# Designing a minibinder for a Deinococci anti-sigma factor antagonist

The target is an anti-sigma factor antagonist from Deinococci.

Target sequence: MIEWTQPTPGVAHFTITGRLDAHEAPKLRESFERAREAGASRFEVAMDRVDFMDSSGLAAVVSGLKASRLEGGELIIVSPSPMVRKVLELTLLDQVIPIANAASSGEGSS

Starting binder: MPEFSKNFLKFFVKIISELIEIFKDSKDFSKDFRKTQLKLVKRILRKTKNKPEFKDERGELKELKNFKKFLSQ

This is the structural model for those sequences.
């Protein structure tokens, strides 16, 4: 399941739940395009509830990274599940795609 | 990477095709993307060179070499 909102102008927040595979990957790509058309260039992609991801799913995320950077923004993965984190580490994409913890904005919070 | 598998090789080759398609009409590679992916491809090729357990993955290894060339441009 893929849902997205635009919490502020220029920022889109995507929530991916369950499997990110060849069936879901086109929906994610379309969601990135819709967000770009709505004026977003910063894509925050929550992946804490993704329990499976194949090559099609990862490629869809990378296409979003390209799209955001072409608009002068960035794609950030928020709280990747253990499965997603492992895939990012094995592909070294964790060294290219910024990764953030969910909702944490200050150093004083735990 | 502590261990490399045939399943990971097949997974990565599939994403290579997608990555080339994504970036083929764009000159907008980040230097970090190019460097990290080139490092990974070189590591995979080194770990699979002349290994009998990878004898049936010649097509996958050819795609890795193609991606290496693409990244070096």
């Amino acid at each position: 399941m893929i849902e997205w909102t635009q919490p502020t102008p220029g920022v889109a927040h995507f929530t991916i739940t369950g499997r990110l595979d060849a069936h879901e990957a086109p929906k994610l790509r379309e969601s990135f395009e819709r967000a770009r058309e709505a004026g977003a260039s910063r894509f925050e992609v929550a992946m804490d509830r993704v329990d499976f991801m194949d090559s099609s799913g990862l490629a869809a995320v990378v296409s979003g990274l390209k799209a955001s950077r072409l608009e002068g923004g960035e794609l950030i993965i928020v709280s990747p599940s253990p499965m997603v984190r492992k895939v990012l580490e094995l592909t070294l994409l964790d060294q290219v795609i910024p990764i953030a913890n969910a909702a944490s904005s200050g150093e004083g919070s735990s | 990477m502590p261990e490399f598998s045939k399943n990971f090789l097949k997974f990565f080759v599939k994403i290579i095709s997608e990555l080339i398609e994504i970036f083929k009409d764009s000159k907008d590679f980040s230097k970090d993307f190019r460097k990290t992916q080139l490092k990974l491809v070189k590591r995979i090729l080194r770990k699979t060179k002349n290994k009998p357990e990878f004898k049936d993955e010649r097509g996958e290894l050819k795609e890795l070499k193609n991606f290496k060339k693409f990244l070096s441009q």

All structures and binding outcomes here are computational predictions, not measurements.

## The aromatic residues of helix 1

The first step changes the binder with F8Y/F12Y/Q37M. F8 rests on the target's L90 and T91, F12 grazes T91, and Q37, in helix 2, hydrogen-bonds to the T91 backbone. The trio ranks far worse than the start. The binder shifts: Y12 settles against T91, but Y8 leaves its patch and M37 cannot form the hydrogen bond. Either loss could be responsible.

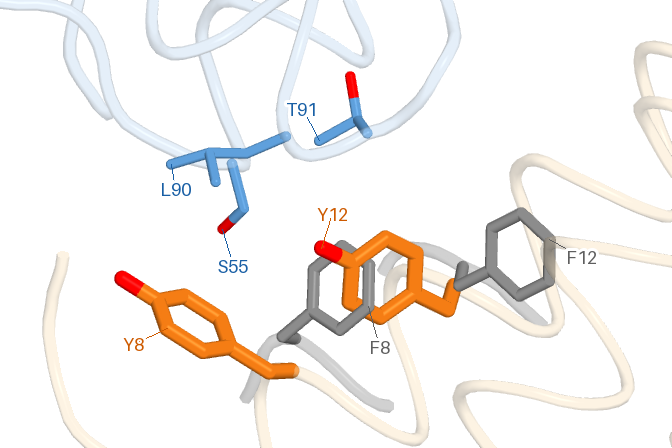
F8Y/F12Y near target S55, L90 and T91, with the old binder laid onto the new pose, old side chains in gray, new ones in orange and target residues in blue. Only one of the repeated predictions is pictured each time, with dashes for its possible hydrogen bonds; the text counts only contacts that most of the models share.

Next comes F12Y alone, adding a hydroxyl to the ring that grazes target T91. It ranks better and becomes the best design so far. Y12 still only brushes T91, so the contacts don't explain the gain, but suspicion for the first result moves to F8Y and Q37M.

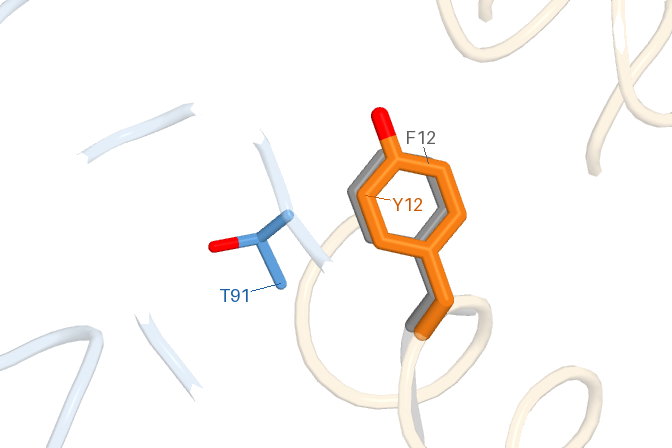
F12Y beside target T91.

## Around the target's R29 and V62

E18K reverses a charge that forms a salt bridge with target R29, on a side chain that also touches A59. The change is predicted to be tolerated, with no real gain, and is not kept. K18 lies against target S56 and A59, which suggests the bridge is dispensable.

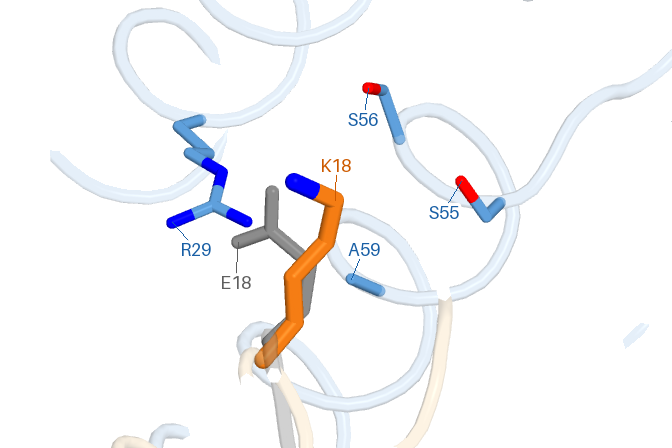
E18K with target R29, S55, S56 and A59.

F33M replaces a helix 2 ring that leans on target L93. The design ranks about the same and is set aside. M33 reaches target V62 and V96 instead, apparently trading one hydrophobic contact for another.

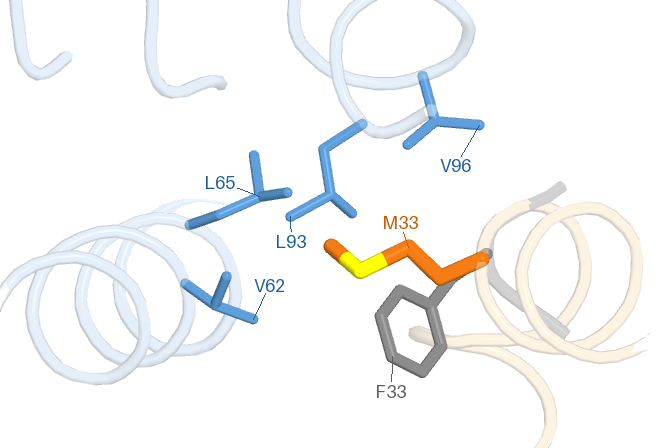
F33M among target V62, L65, L93 and V96.

## The middle of the interface

In F8E/I15E/R43N, the old residues sit on target L90 and T91 (F8), touch S55 (I15) and skim L92 (R43). Binding is predicted to weaken sharply. The pose moves, and although E8 pairs with target K86 and E15 hydrogen-bonds to S55, binder F11 and L19 lose target L58 and V62. Burying charges in a greasy surface is probably costly.

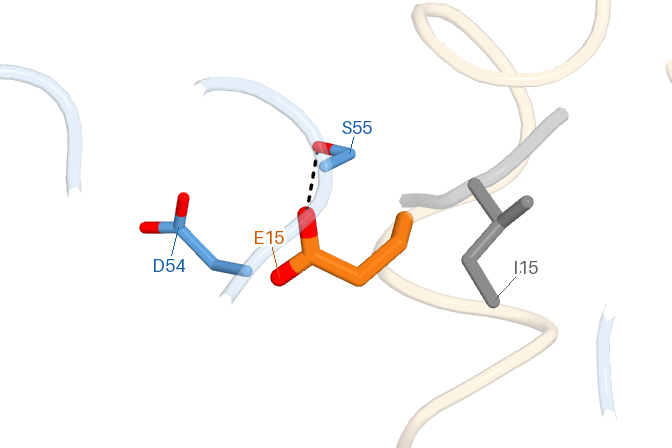
I15E near target D54 and S55, with the old binder laid onto the new pose.

F8M/I15M/E18Q revisits F8 and I15, along with the salt bridge to target R29. The ranking hardly moves, and the changes are dropped. M8 holds target L90, M15 reaches L58, and Q18 hydrogen-bonds to R29. Methionine may preserve the nonpolar character that glutamate removed.

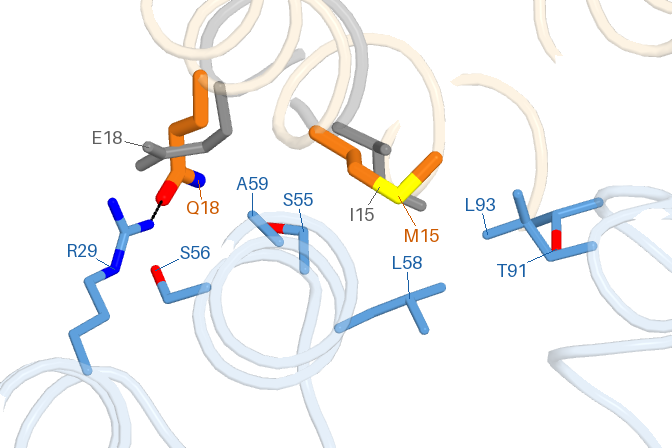
E18Q and I15M with target residues including R29, S55, L58 and A59.

I15F/T36I/L40N spans two helices: I15 touches target S55, T36 touches V96, and L40 lies on T91 and L92. This combination is predicted to stabilize the complex and is now the best design so far. F15 spreads across target S55, L58, A59, V62 and L93, while I36 covers L92, Q95 and V96. N40 keeps leucine's neighbors and adds a hydrogen bond to the L90 backbone. Fuller packing and the new bond could both help, and no change can be credited alone.

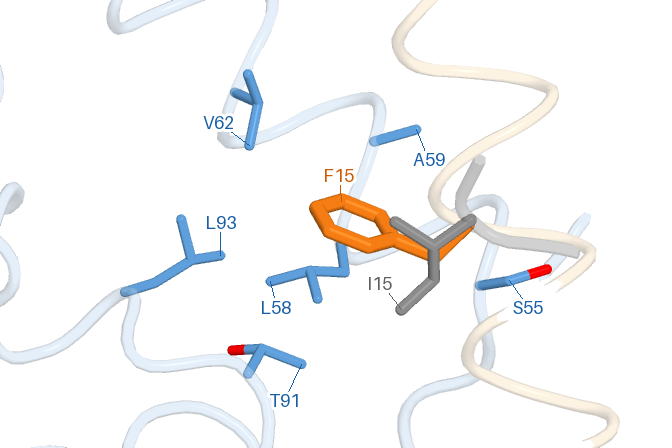
I15F among target S55, L58, A59, V62, T91 and L93.

Q37E swaps an amide for a carboxylate where the binder hydrogen-bonds to the backbone of target T91. The swap is predicted to be damaging and is discarded. E37 makes only glancing contact with target T91 and L93. A backbone carbonyl needs a donor, which glutamate, like the earlier methionine, cannot supply.

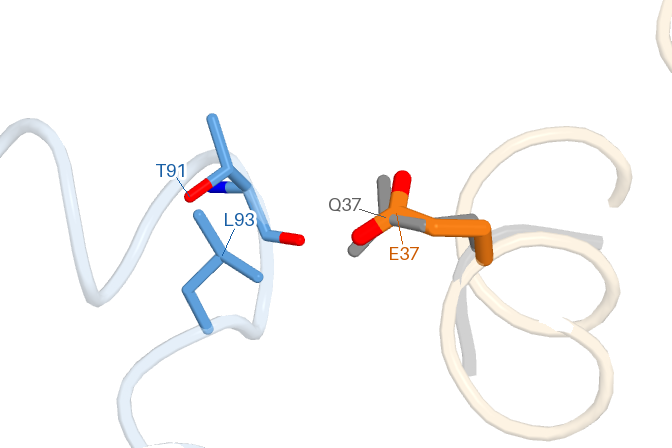
Q37E beside target T91 and L93.

By now E18 hydrogen-bonds to target S55 and S56 as well as pairing with R29, and E18Y puts a ring in its place. The result ranks about level, so E18 stays. Y18 lies on target S55, S56 and A59, where packing may offset the lost polar bonds.

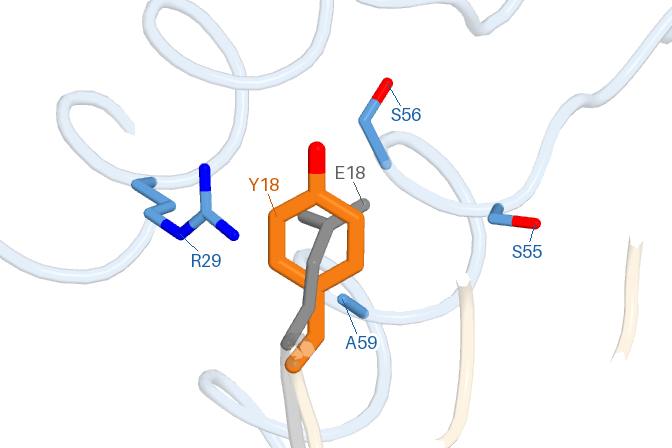
E18Y with target R29, S55, S56 and A59.

F8H/F11L/F15L replaces three phenylalanines: F8 on target L90 and T91, F11 on D54, S55, L58 and V87, and F15 on the patch around V62. The complex is predicted to be strongly destabilized. The binder slides, taking H8 to target K86, L11 to L90, and L15 to D54, S55 and T91. Together, the large rings seem to hold helix 1 in register.

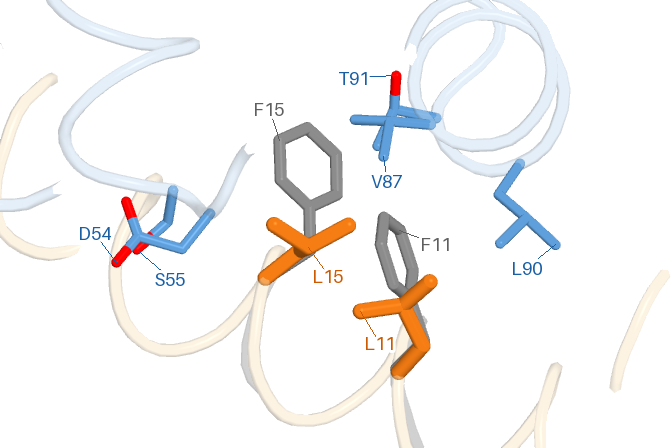
F15L and F11L near target D54, S55, V87, L90 and T91, with the old binder laid onto the new pose.

## The flanks of the hydrophobic patch

E18S/F23D/I36M alters E18's polar network, F23's contact with target V62 and K66, and I36's with L92, Q95 and V96. It ranks worse. D23 gains a salt bridge to target K66 but gives up V62, S18 barely reaches the target, and M36 loses L92. The added charge pair apparently cannot repay the lost packing.

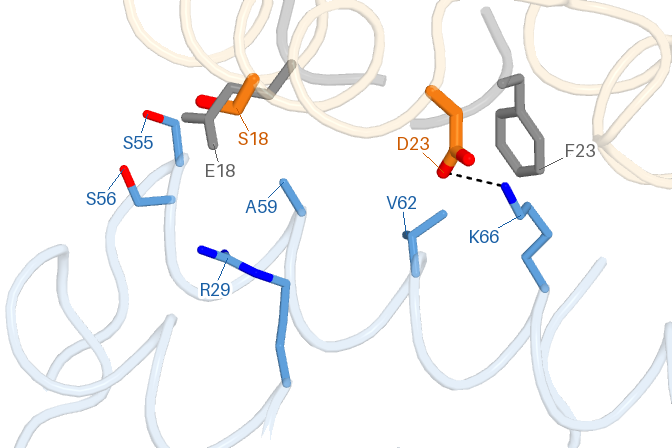
E18S and F23D with target R29, S55, S56, A59, V62 and K66.

I22Y enlarges a residue that sits on target A59 and S63 and makes a backbone hydrogen bond with K66. Weaker binding is predicted. Y22 contacts target R29 and S63, losing A59 and the K66 bond, so the ring may be a poor fit for this shallow spot.

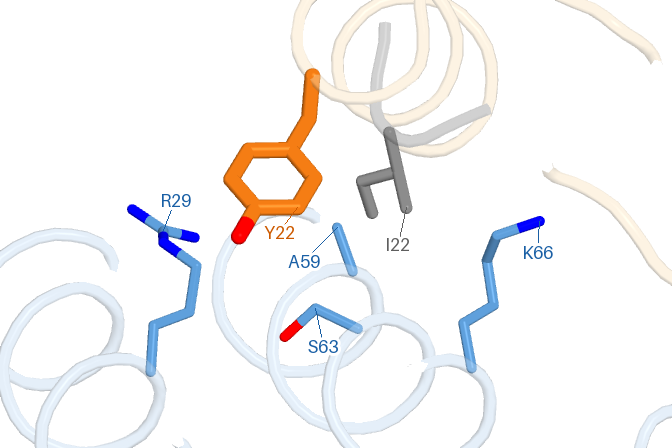
I22Y with target R29, A59, S63 and K66.

I36L moves the branch point of the side chain covering target L92, Q95 and V96. It is predicted to be tolerated, though without benefit, and I36 remains. Leucine reaches the same residues, suggesting that exact shape matters little here.

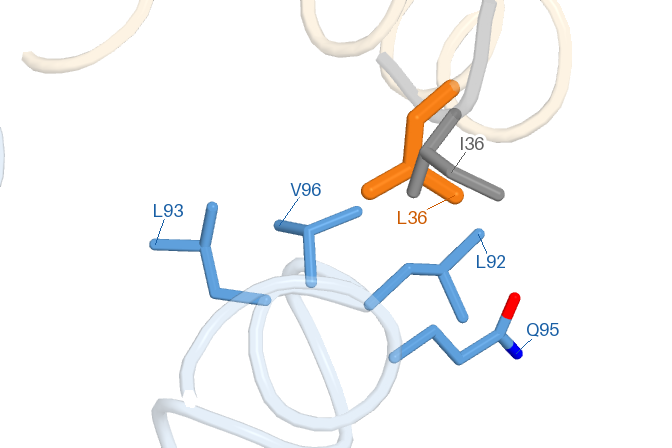
I36L against target L92, L93, Q95 and V96.

K14N/F15V/I22G shortens K14, which grazes target S55, F15 on the central patch, and I22 on A59 and S63. This design ranks far worse. N14 still grazes S55, but V15 retains only target S55 and L58, and G22 scarcely touches K66. Lost hydrophobic bulk is the likely cause, and glycine may also loosen the helix.

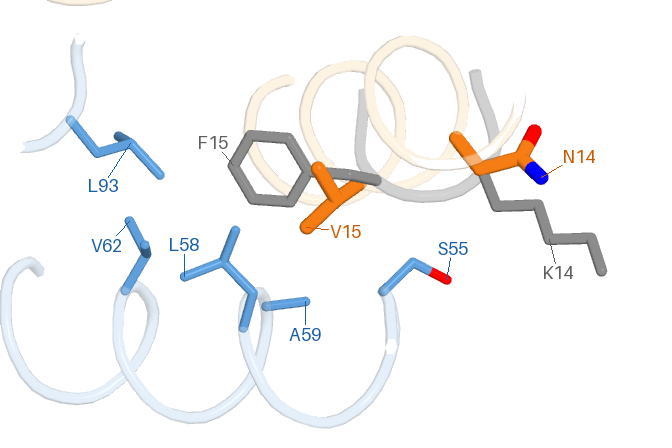
F15V and K14N with target S55, L58, A59, V62 and L93.

## Helix 2 and its neighbors

F11L/N40Y/R43W changes F11, on target D54, S55, L58 and V87, along with N40 and R43, which both hydrogen-bond to the L90 backbone. The set is predicted to be severely damaging. Y40 preserves asparagine's contacts, but L11 only skims the target and W43 has no lasting contact. Those two are the likelier culprits.

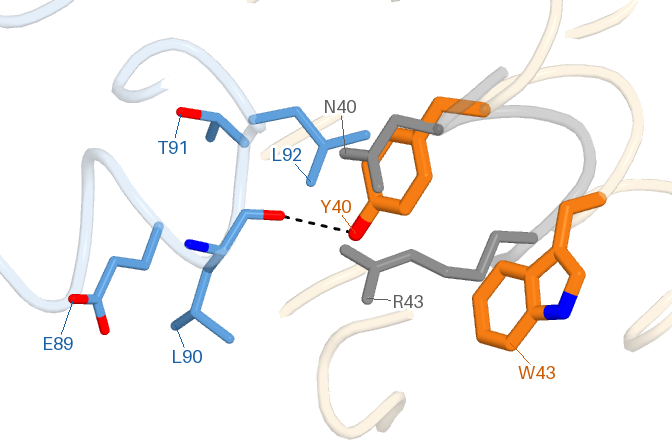
N40Y and R43W near target E89, L90, T91 and L92.

Of the residues replaced in I16A/F33V/F70Y, only F33 has steady contacts, with target V62, L93 and V96. The step is predicted to be advantageous, giving a new best design so far. V33 touches the target only lightly and A16 and Y70 stay clear, while binder D32 gains a salt bridge to target R69 and contact with V96. Helix 2 may seat differently, but the contacts don't reveal which change helps.

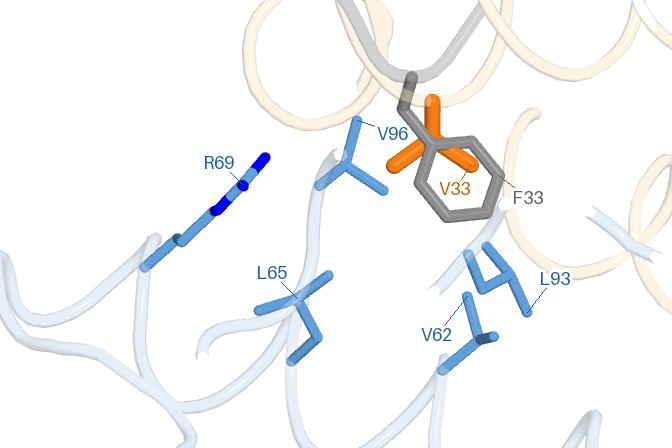
F33V with target V62, L65, R69, L93 and V96.

## Near the target's S63 and K66

V13G/I22E/S30P combines two positions that lack steady contacts with I22, which now lies on target A59 and V62 and bonds to K66 through the backbone. It ranks worse. E22 pairs with target R29 and hydrogen-bonds to S63, and P30 meets K66, but binder E18 loses its own R29 bridge. The binder seems to give up nonpolar packing merely to relocate a salt bridge.

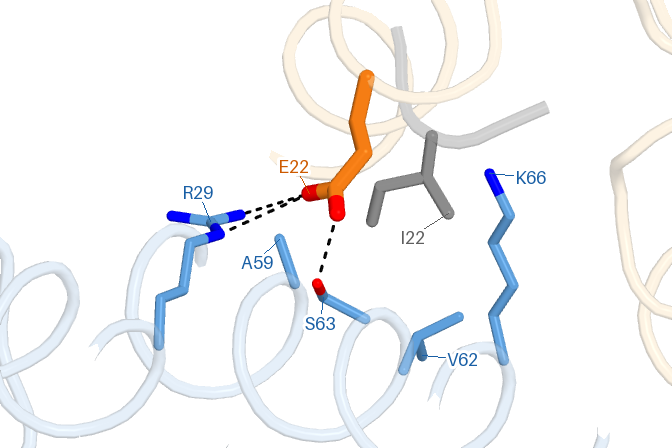
I22E in the V13G design, with target R29, A59, V62, S63 and K66.

I22E/S30P/E60D keeps V13 and instead shortens E60, a helix 3 residue with no steady target contact. This too is predicted to weaken binding. Again E22 takes target R29 from E18, and P30 displaces binder F29 from target K66. The shared I22E/S30P pair is the probable cause, though its two effects can't be separated.

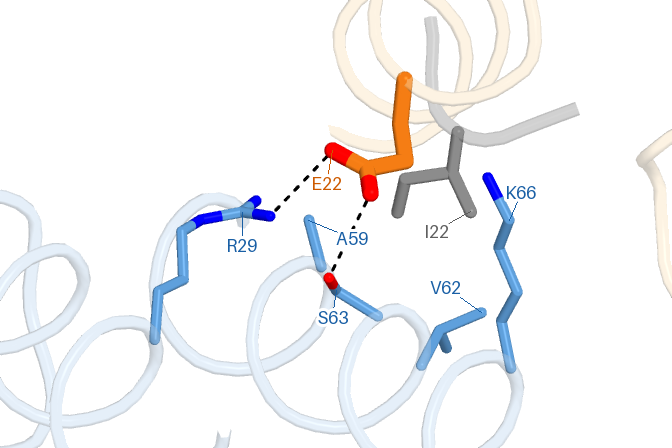
I22E in the E60D design, with target R29, A59, V62, S63 and K66.

## What this target wants

The best design overall carries F12Y/I15F/I16A/F33V/T36I/L40N/F70Y. It ranks far better than the start, and its interface is modelled with confidence.

Final binder: MPEFSKNFLKFYVKFASELIEIFKDSKDFSKDVRKIQLKNVKRILRKTKNKPEFKDERGELKELKNFKKYLSQ

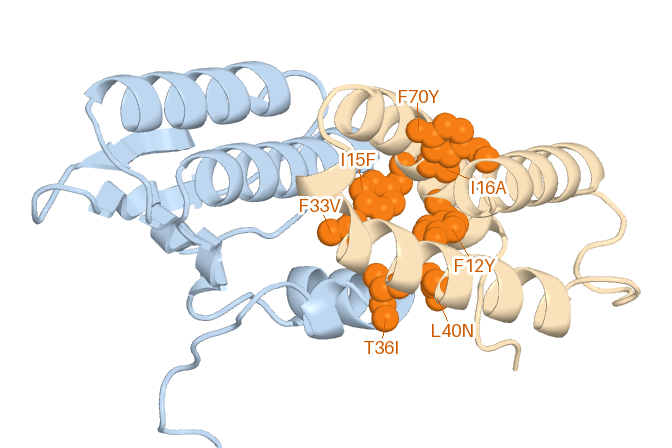
The final complex, with the target in pale blue, the binder in pale orange and the changed side chains as orange spheres.

The predictions favor a row of large hydrophobic residues on helix 1: F8 on target L90 and T91, F11 on L58 and V87, and F15 across L58, A59, V62 and L93. Tyrosine is preferred to phenylalanine at binder position 12. Farther along, the aliphatic L19 and I22 cover target V62.

On helix 2, they favor isoleucine or leucine at position 36, against target L92 and V96, and hydrogen-bond donors facing the target backbone: Q37 for T91, and N40 and R43 for L90. Of these donors, only Q37 is tested alone. Binder position 33 needs no ring, and position 18 accepts lysine, glutamine or tyrosine.

The predictions argue against glutamate at 37 and tyrosine at 22. From combined changes, they also warn against shrinking F11, F15 or I22, and against trading hydrophobic contacts for charges, even when a new salt bridge forms.